# Designing a nanobody against a MerR family regulator

The target is a MerR HTH family regulatory protein from Bacteroidota, possibly a single domain of it.

Target sequence: METNKMILVEQFCSNCDINFSFIEALNENGVIEIVVVEDKKYILNEQLKTLERAIQFHYELNINIEGIDVIHNLLHQIDDLQEELRAANNKLKAFNIDE

Starting nanobody, numbered sequentially rather than by an antibody scheme: EVQLVESGGGLVQAGGSLRLSCAASGSILGTFLTRWYRQAPGKQRELVASIFSFGWIKYVDSVKGRFTISRDNAENTLYLQMNSLKPEDTAVYYCWDFVVEDDSNNYWGQGTQVTVSS

A model of the two together, with the target as the first chain:
Amino acid sequence: METNKMILVEQFCSNCDINFSFIEALNENGVIEIVVVEDKKYILNEQLKTLERAIQFHYELNINIEGIDVIHNLLHQIDDLQEELRAANNKLKAFNIDE
Amino acid sequence: EVQLVESGGGLVQAGGSLRLSCAASGSILGTFLTRWYRQAPGKQRELVASIFSFGWIKYVDSVKGRFTISRDNAENTLYLQMNSLKPEDTAVYYCWDFVVEDDSNNYWGQGTQVTVSS
């Protein structure tokens, strides 16, 4: 059982009716990572949920690539802020003693 | 091993209805994209309907408003409800699933015959 399976981008796009240029645009904006092995482009299986969401945004909700990039960056910012909040709360708990 | 088995085909008069089923084993059906295709005698296989895991559905124009694709995750089954059938819908209908976690990324069923008489 392999944990790092990959899907060939060309086959994925052909089978799923997804524009190859859309996948490239997601990669160029850092939304997904494309892995190149022997001049062939692949997507790691672990990235398919992120790709699925981007496909939904674009094809179902008519959000363009620029909007998807903004959403991606905002979600990243929220994650960073939540981590900072968690870290700050942990420091407060460490210093919170009987007054 | 992934296997897809279609059922529910048969002979029906024009204007009638059929419900096709596709039962999957060896994997969970529709985790990314799943579809119905059909192939009439002497023609190339064509897309009929598709559904993404997040619920986006597409139909070929000739079946819009008459056919409904759906999925039952609990029974690991894909359905095609076909209403207002026409003789031109006569074909072998195939289930197709994109399997993310397998070396082969896509799987086909063996097909079920649908025949619509005038």

All structures and binding effects below are computed predictions, and only experiments could confirm them.

## Side chains in CDR1 and CDR2

The first variant makes the edit K58H in the binder's CDR2. For binding to the target, K58H is predicted to be neutral. The starting design has no reliable placement on the target, and exchanging a long, charged lysine for a compact imidazole ring does not give it one. There are therefore no contacts to compare, and the starting design remains the baseline, the best design so far.

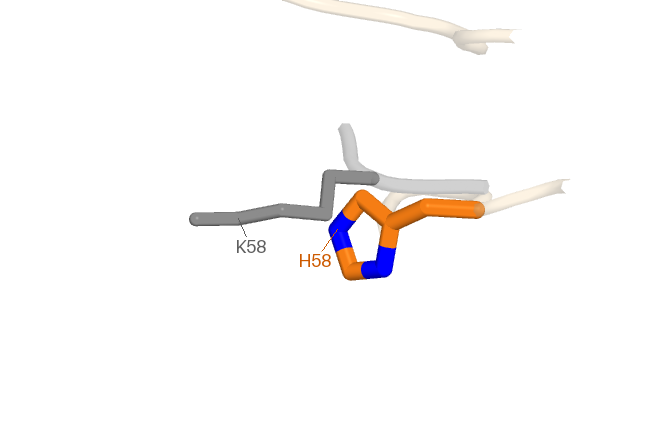
K58H, with no target residue near enough to draw; close-ups show the old side chain in gray, the new one in orange and target residues in blue. Only one of the repeated predictions is pictured each time, with dashes for its possible hydrogen bonds; the text follows the consensus of the predictions, so the two can differ.

Next comes R35K in CDR1. Bottom line on R35K: improved predicted binding. With arginine the binder has no settled position. With lysine it docks, and K35 forms a salt bridge with target D17 and a hydrogen bond to the backbone of target N15. Both residues are positive, so charge alone cannot explain the difference. The slimmer lysine may fit where a broad guanidinium group does not. R35K is carried forward into the baseline.

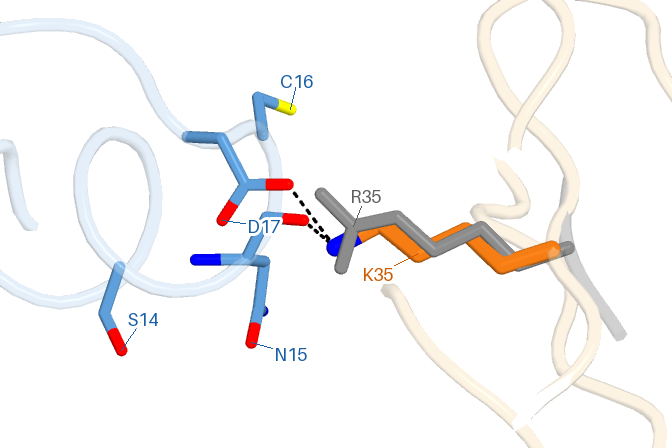
R35K beside target S14, N15, C16 and D17.

Back in CDR2, the binding outlook for W56R is likely negative. In the baseline, binder W56 lies against target Y59, a pairing of aromatic side chains that buries surface on both. With arginine there, the complex is no longer placed with confidence. This particular arrangement may depend on the broad, rigid indole, and the baseline keeps it.

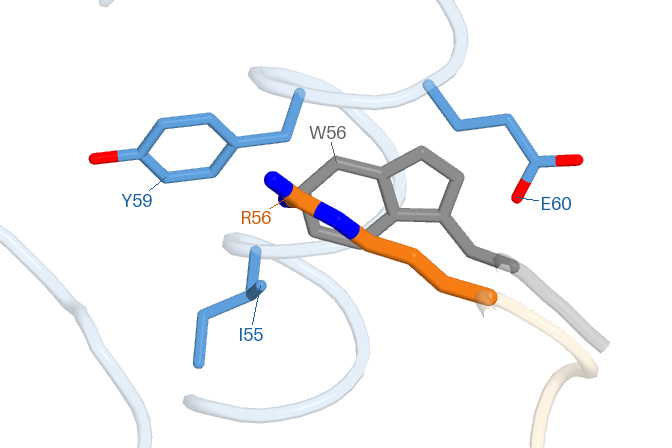
W56R with target I55, Y59 and E60.

K58H is now tried on the baseline that carries K35. Given K58H, the variant is expected to fall short of the baseline in binding the target. Binder K58 only grazes target D17, yet the histidine variant has no dependable docking. Losing a positive charge near the aspartate might matter in this setting, but so faint a contact explains little. The edit is dropped.

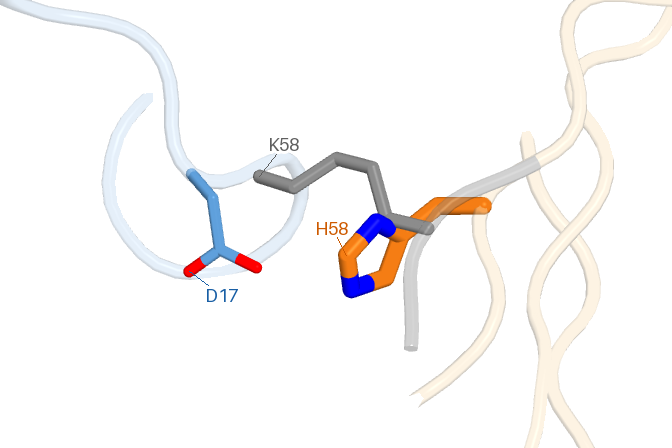
K58H near target D17.

## Aromatic and aliphatic residues across the loops

The next variant combines F32Y/F52H in CDR1 and CDR2 with D103N/S104T in CDR3. For binding to the target, this set is predicted to be strongly detrimental. In the baseline, binder F32 nestles among target F12, C16, L48 and E52, while binder F52 rests on target I55. The CDR3 pair does little: D103 has no lasting contact and S104 just brushes target Q11.

The variant loses its defined placement. Adding polar groups to two rings that cover largely nonpolar surface is a plausible cause, although no single edit can be blamed. None is kept.

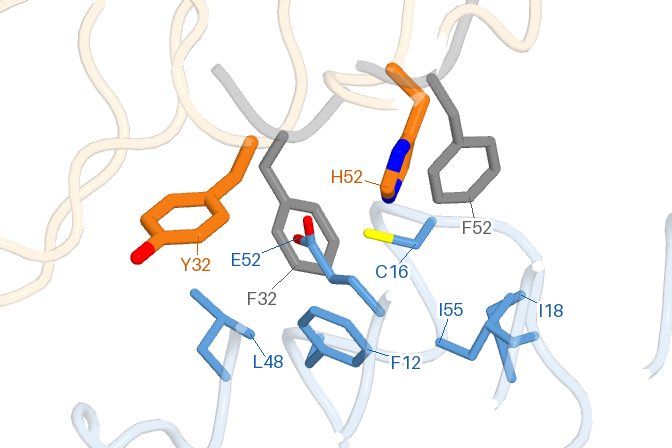
F32Y/F52H with target F12, C16, I18, L48, E52 and I55.

Another variant carries F54A/W56Y in CDR2 and F98L/E101G in CDR3. Bottom line on this combination: much poorer predicted binding. Binder F54 normally lies along a target helix, touching E52, I55, Q56 and E60, with binder W56 against target Y59. Binder F98 covers target I7, F12 and C16, while binder E101 only skims target K5.

Every edit here makes a side chain smaller, and no trustworthy complex emerges. The combined loss of aromatic surface may be responsible, but this variant cannot separate the contributions. The baseline stands.

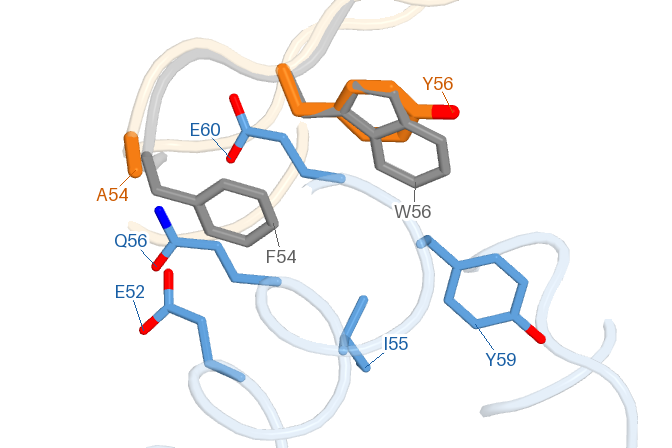
F54A/W56Y, laid onto the earlier design's pose, with target E52, I55, Q56, Y59 and E60.

For L33H/F54K/W56L/F98Y, which spans all three loops, the binding outlook is likely negative. Binder L33, which sits against target C16, becomes polar. Binder F54 and W56 give up their rings along the helix bearing target E52 and Y59, and binder F98 gains a hydroxyl near target I7, F12 and C16. The variant's position on the target is uncertain and the set is discarded. A result for the set, however, is no verdict on each member.

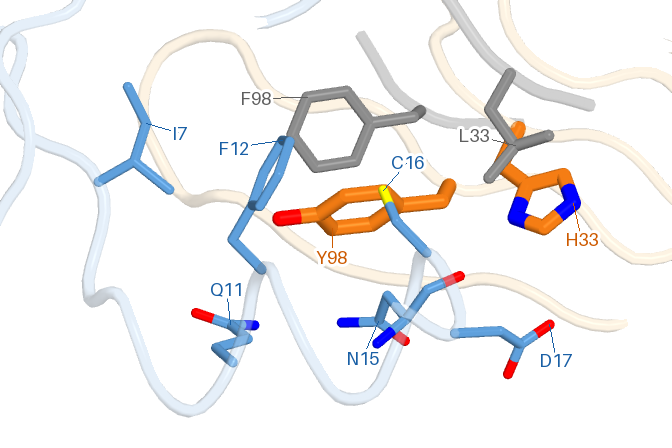
F98Y and L33H with target I7, Q11, F12, N15, C16 and D17.

W56Y is then tested alone. Given W56Y, the variant is expected to bind the target less well than the baseline. Tyrosine keeps an aromatic ring where tryptophan meets target Y59, but the docking still becomes unreliable. Together with W56R, this suggests that the current arrangement benefits from the size or shape of tryptophan, beyond its being aromatic. Binder W56 stays.

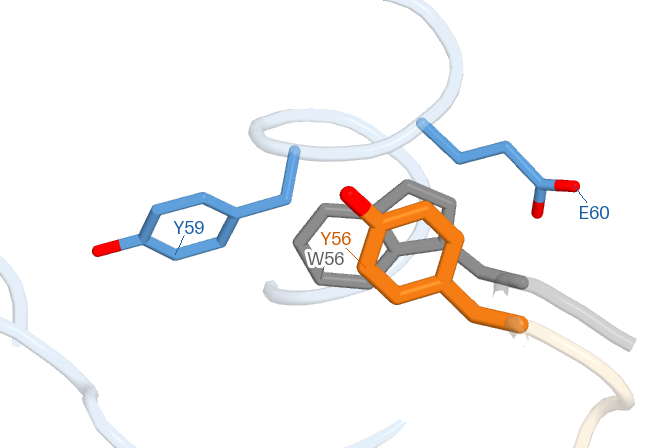
W56Y beside target Y59 and E60.

## The surface around target F12, N15 and C16

The following variant isolates F98L in CDR3. For binding to the target, F98L is predicted to be highly detrimental. The phenylalanine spans target I7, F12 and C16, and with leucine the binder finds no clear placement. Leucine is also hydrophobic, but it is shorter and branched, so this patch probably needs the reach and flat face of a ring. The edit is not kept, and it could by itself account for the decline seen with F54A/W56Y/F98L/E101G.

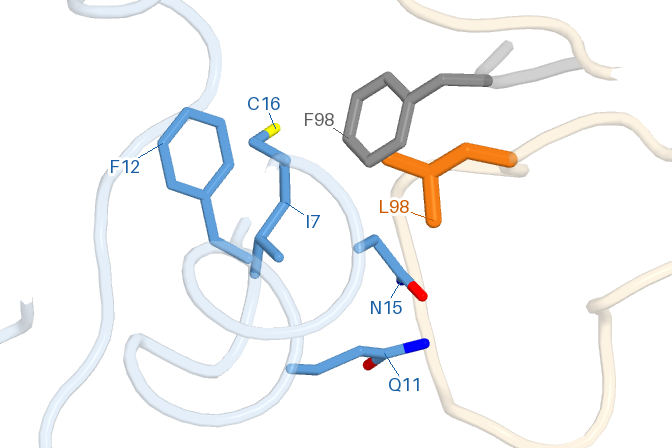
F98L with target I7, Q11, F12, N15 and C16.

In CDR1, the next edit is L33R. Bottom line on L33R: far poorer predicted binding. Binder L33 makes a nonpolar contact with target C16, and the arginine variant has no credible docking. Although the acidic target D17 is nearby, burying a long, charged side chain against the cysteine probably costs more than any attraction repays. The earlier set containing L33H is consistent with a nonpolar preference here. Leucine remains.

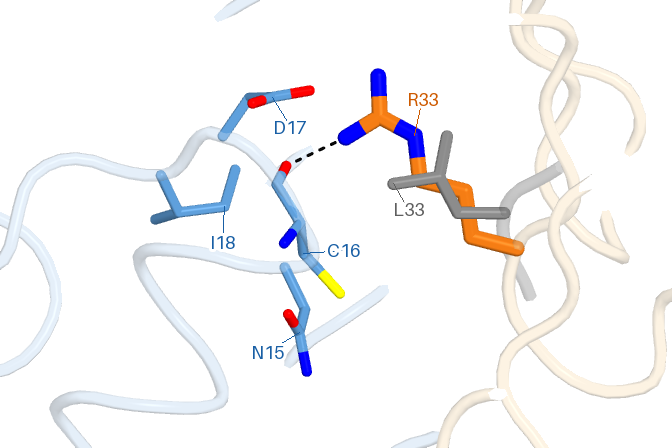
L33R near target N15, C16, D17 and I18.

At the base of CDR3, the binding outlook for W96Y is likely neutral. Tryptophan leans on target N15, and tyrosine keeps that contact while adding a hydrogen bond to it. Elsewhere, binder F52 reaches target C16, binder W56 reaches target I55, and binder K58 hydrogen-bonds to the backbone of target D17.

Against these gains, binder K35 loses its salt bridge with target D17, and binder F98 loses touch with target C16. The changes appear to cancel, a reminder that a new hydrogen bond must be weighed with the whole interface. The baseline retains W96.

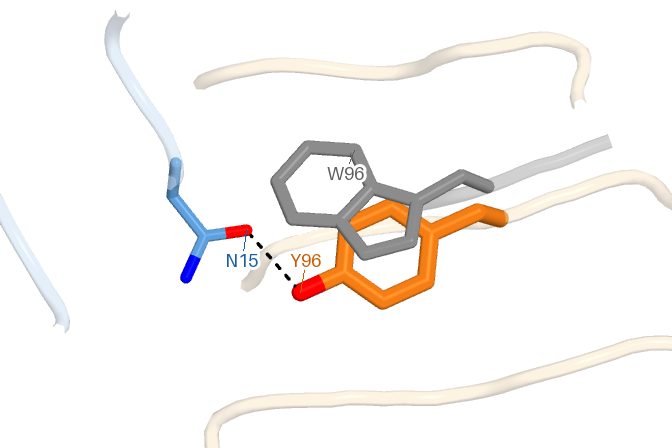
W96Y beside target N15.

The next variant carries F32R in CDR1. Given F32R, it is expected to fall well short of the baseline in binding the target. Binder F32 fills the space among target F12, C16, L48 and E52, and arginine leaves the complex without a settled arrangement. Arginine could in principle pair with the glutamate, but the other neighbors are nonpolar and probably suit a phenyl ring much better. The edit is set aside.

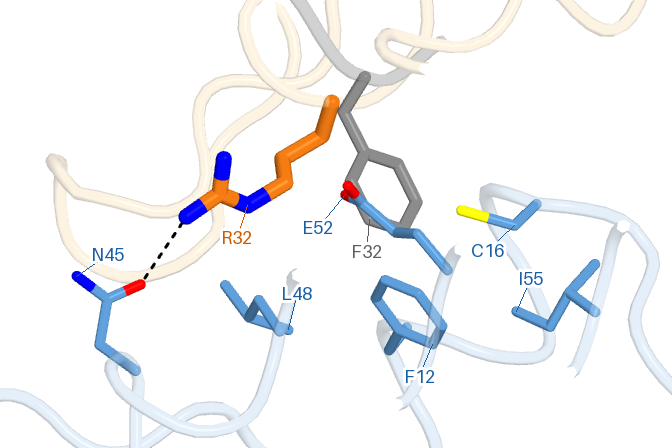
F32R among target F12, C16, N45, L48, E52 and I55.

F98Y now appears on its own. For binding to the target, F98Y is predicted to be beneficial. Phenylalanine touches target I7, F12 and C16, whereas tyrosine touches F12, N15 and C16. Binder V100 takes up contact with target I7 and F12, and binder F52 moves from target I55 to C16. Binder F54 loses its contacts with target I55 and E60.

Unlike leucine, tyrosine preserves the ring, and its polar tip may suit the boundary between the hydrophobic patch and the asparagine. F98Y joins K35 in the baseline, even though it earlier belonged to a set that fared worse.

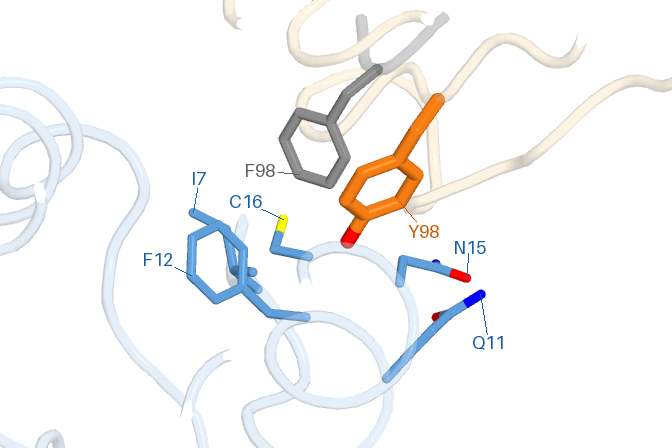
F98Y with target I7, Q11, F12, N15 and C16.

## CDR2, CDR3 and the edges of the interface

The next variant makes the edits K35I/W56R/K58H/E101Y, across all three loops. Bottom line on this set: greatly improved predicted binding. The binder shifts on the target. I35 rests against target N15, giving up the lysine's backbone hydrogen bond and its salt bridge with target D17. Binder R56 keeps only target Y59, where tryptophan had by now also reached I55 and E60. Binder H58 settles against target C16 and D17, whereas lysine had no persistent partner. Binder Y101 lightly touches target K5, replacing the glutamate's contact with target N45.

The shift also brings binder L33 to target F12 and draws in the framework: binder Y37 hydrogen-bonds to target N15, and binder L47 lies against it. Binder F32 leaves target C16, and binder W96 and Y98 no longer press against N15, though Y98 is hydrogen-bonded to it.

A better fit around target N15 and C16 may explain the gain, but no edit can take the credit alone. W56R and K58H were each unfavorable on an earlier baseline, so their effects evidently depend on the surrounding residues. All four edits are carried forward.

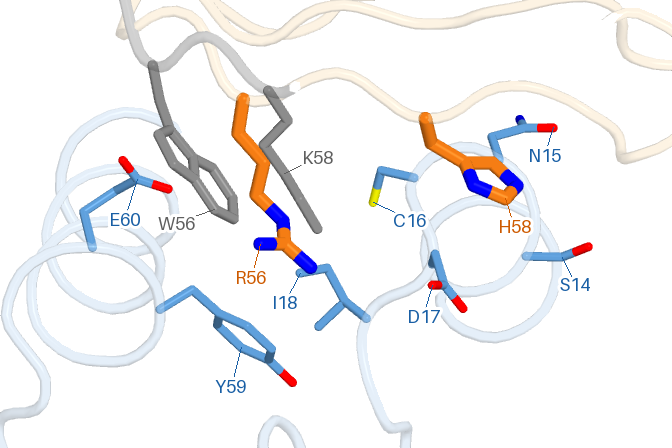
W56R/K58H with target S14, N15, C16, D17, I18, Y59 and E60.

For F54H in CDR2 together with V99Y/Y101E/D103I in CDR3, the binding outlook is likely negative. Binder F54 lies across target E52, Q56 and E60. Histidine keeps E52 and Q56 and adds side-chain and backbone hydrogen bonds to E52, but loses E60. Binder F52 also gains contact with target E52.

In CDR3, the faint contacts of binder V99 with target K5 and L48, and of binder Y101 with target K5, disappear. Binder I103 merely grazes target M6, where aspartate had no regular partner. The new hydrogen bonds may not repay the lost coverage, though the cause cannot be assigned to one edit. The baseline is unchanged.

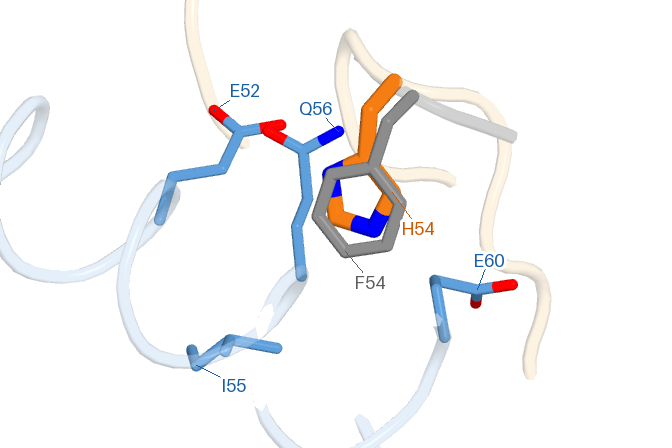
F54H with target E52, I55, Q56 and E60.

Also in CDR3 is V100L. Given V100L, the variant is expected to roughly equal the baseline in binding the target. In the shifted arrangement, binder V100 no longer holds a steady contact with the target, and leucine makes none either. A slightly larger side chain apparently changes little when it has nothing to touch. Valine is retained.

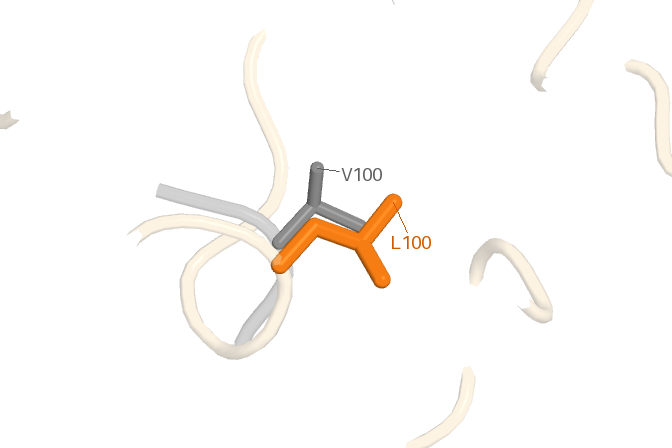
V100L, with no target residue close enough to be drawn.

Another variant combines R56Y/H58K in CDR2 with Y98F/Y101G in CDR3. For binding to the target, this set is predicted to be strongly detrimental. It replaces the arginine on target Y59 and the histidine on target C16 and D17. It also removes the hydroxyl from binder Y98, which covers target I7 and F12 and hydrogen-bonds to N15, and strips away the side chain that skims target K5. The binder can no longer be placed reliably. Several supports probably go at once, and their individual shares are unknown. These edits are not adopted.

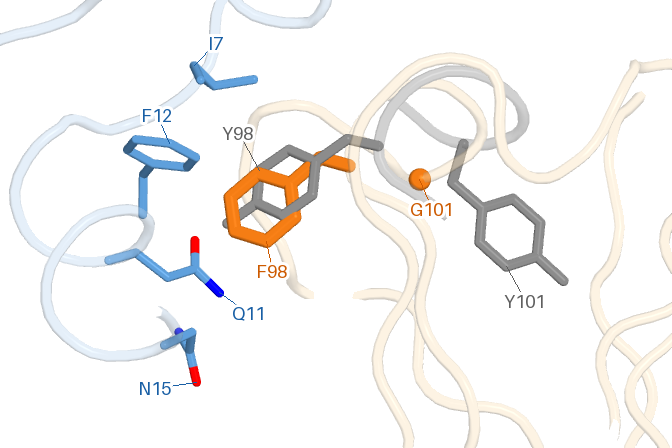
Y98F/Y101G with target I7, Q11, F12 and N15.

## What this target wants from a binder

The best design overall is the K35I/W56R/K58H/E101Y variant, which differs from the start by R35I/W56R/K58H/F98Y/E101Y. It is predicted to bind far better than the starting nanobody, with a confidently modelled interface.

Final sequence: EVQLVESGGGLVQAGGSLRLSCAASGSILGTFLTIWYRQAPGKQRELVASIFSFGRIHYVDSVKGRFTISRDNAENTLYLQMNSLKPEDTAVYYCWDYVVYDDSNNYWGQGTQVTVSS

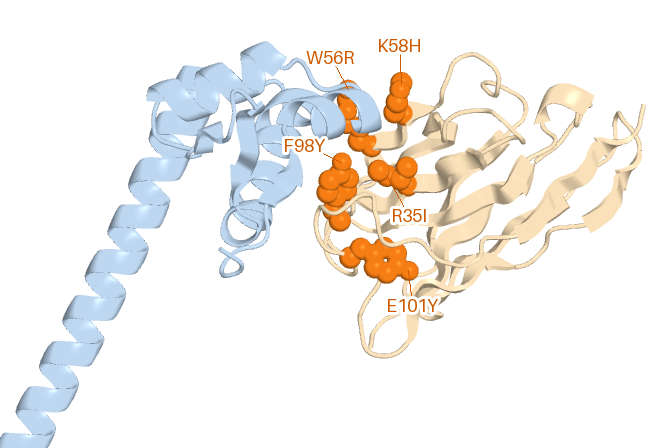
The final complex, with the target in pale blue, the binder in pale orange and the side chains that differ from the start as orange spheres.

The predictions favor hydrophobic cover for the patch around target F12 and C16. Binder F32 meets target F12, L48 and E52, binder L33 meets F12 and C16, and binder F52 meets F12, C16, I18 and I55. Binder position 98 favors an aromatic ring over target I7 and F12, preferably tyrosine. Single edits support the choices at 32, 33 and 98, while the case for F52 rests on its contacts and a combined variant.

At target N15, the favored design mixes close packing from binder I35 and L47 with hydrogen bonds from binder Y37 and Y98, and from binder S50 to the asparagine's backbone. Along the neighboring helix, binder S53 hydrogen-bonds to target E52, and binder F54 covers E52, Q56 and E60. Binder R56 on target Y59 and binder H58 on target C16 and D17 are favored as part of a set with I35 and Y101. At the margin, binder D102 touches target K5, and position 100 accepts valine or leucine.

The predictions argue against arginine at binder position 32 or 33, against leucine in place of the ring at 98, and against making several of the hydrophobic contact residues smaller or more polar at once. They give no reason to pursue a salt bridge or an extra hydrogen bond at the expense of overall fit.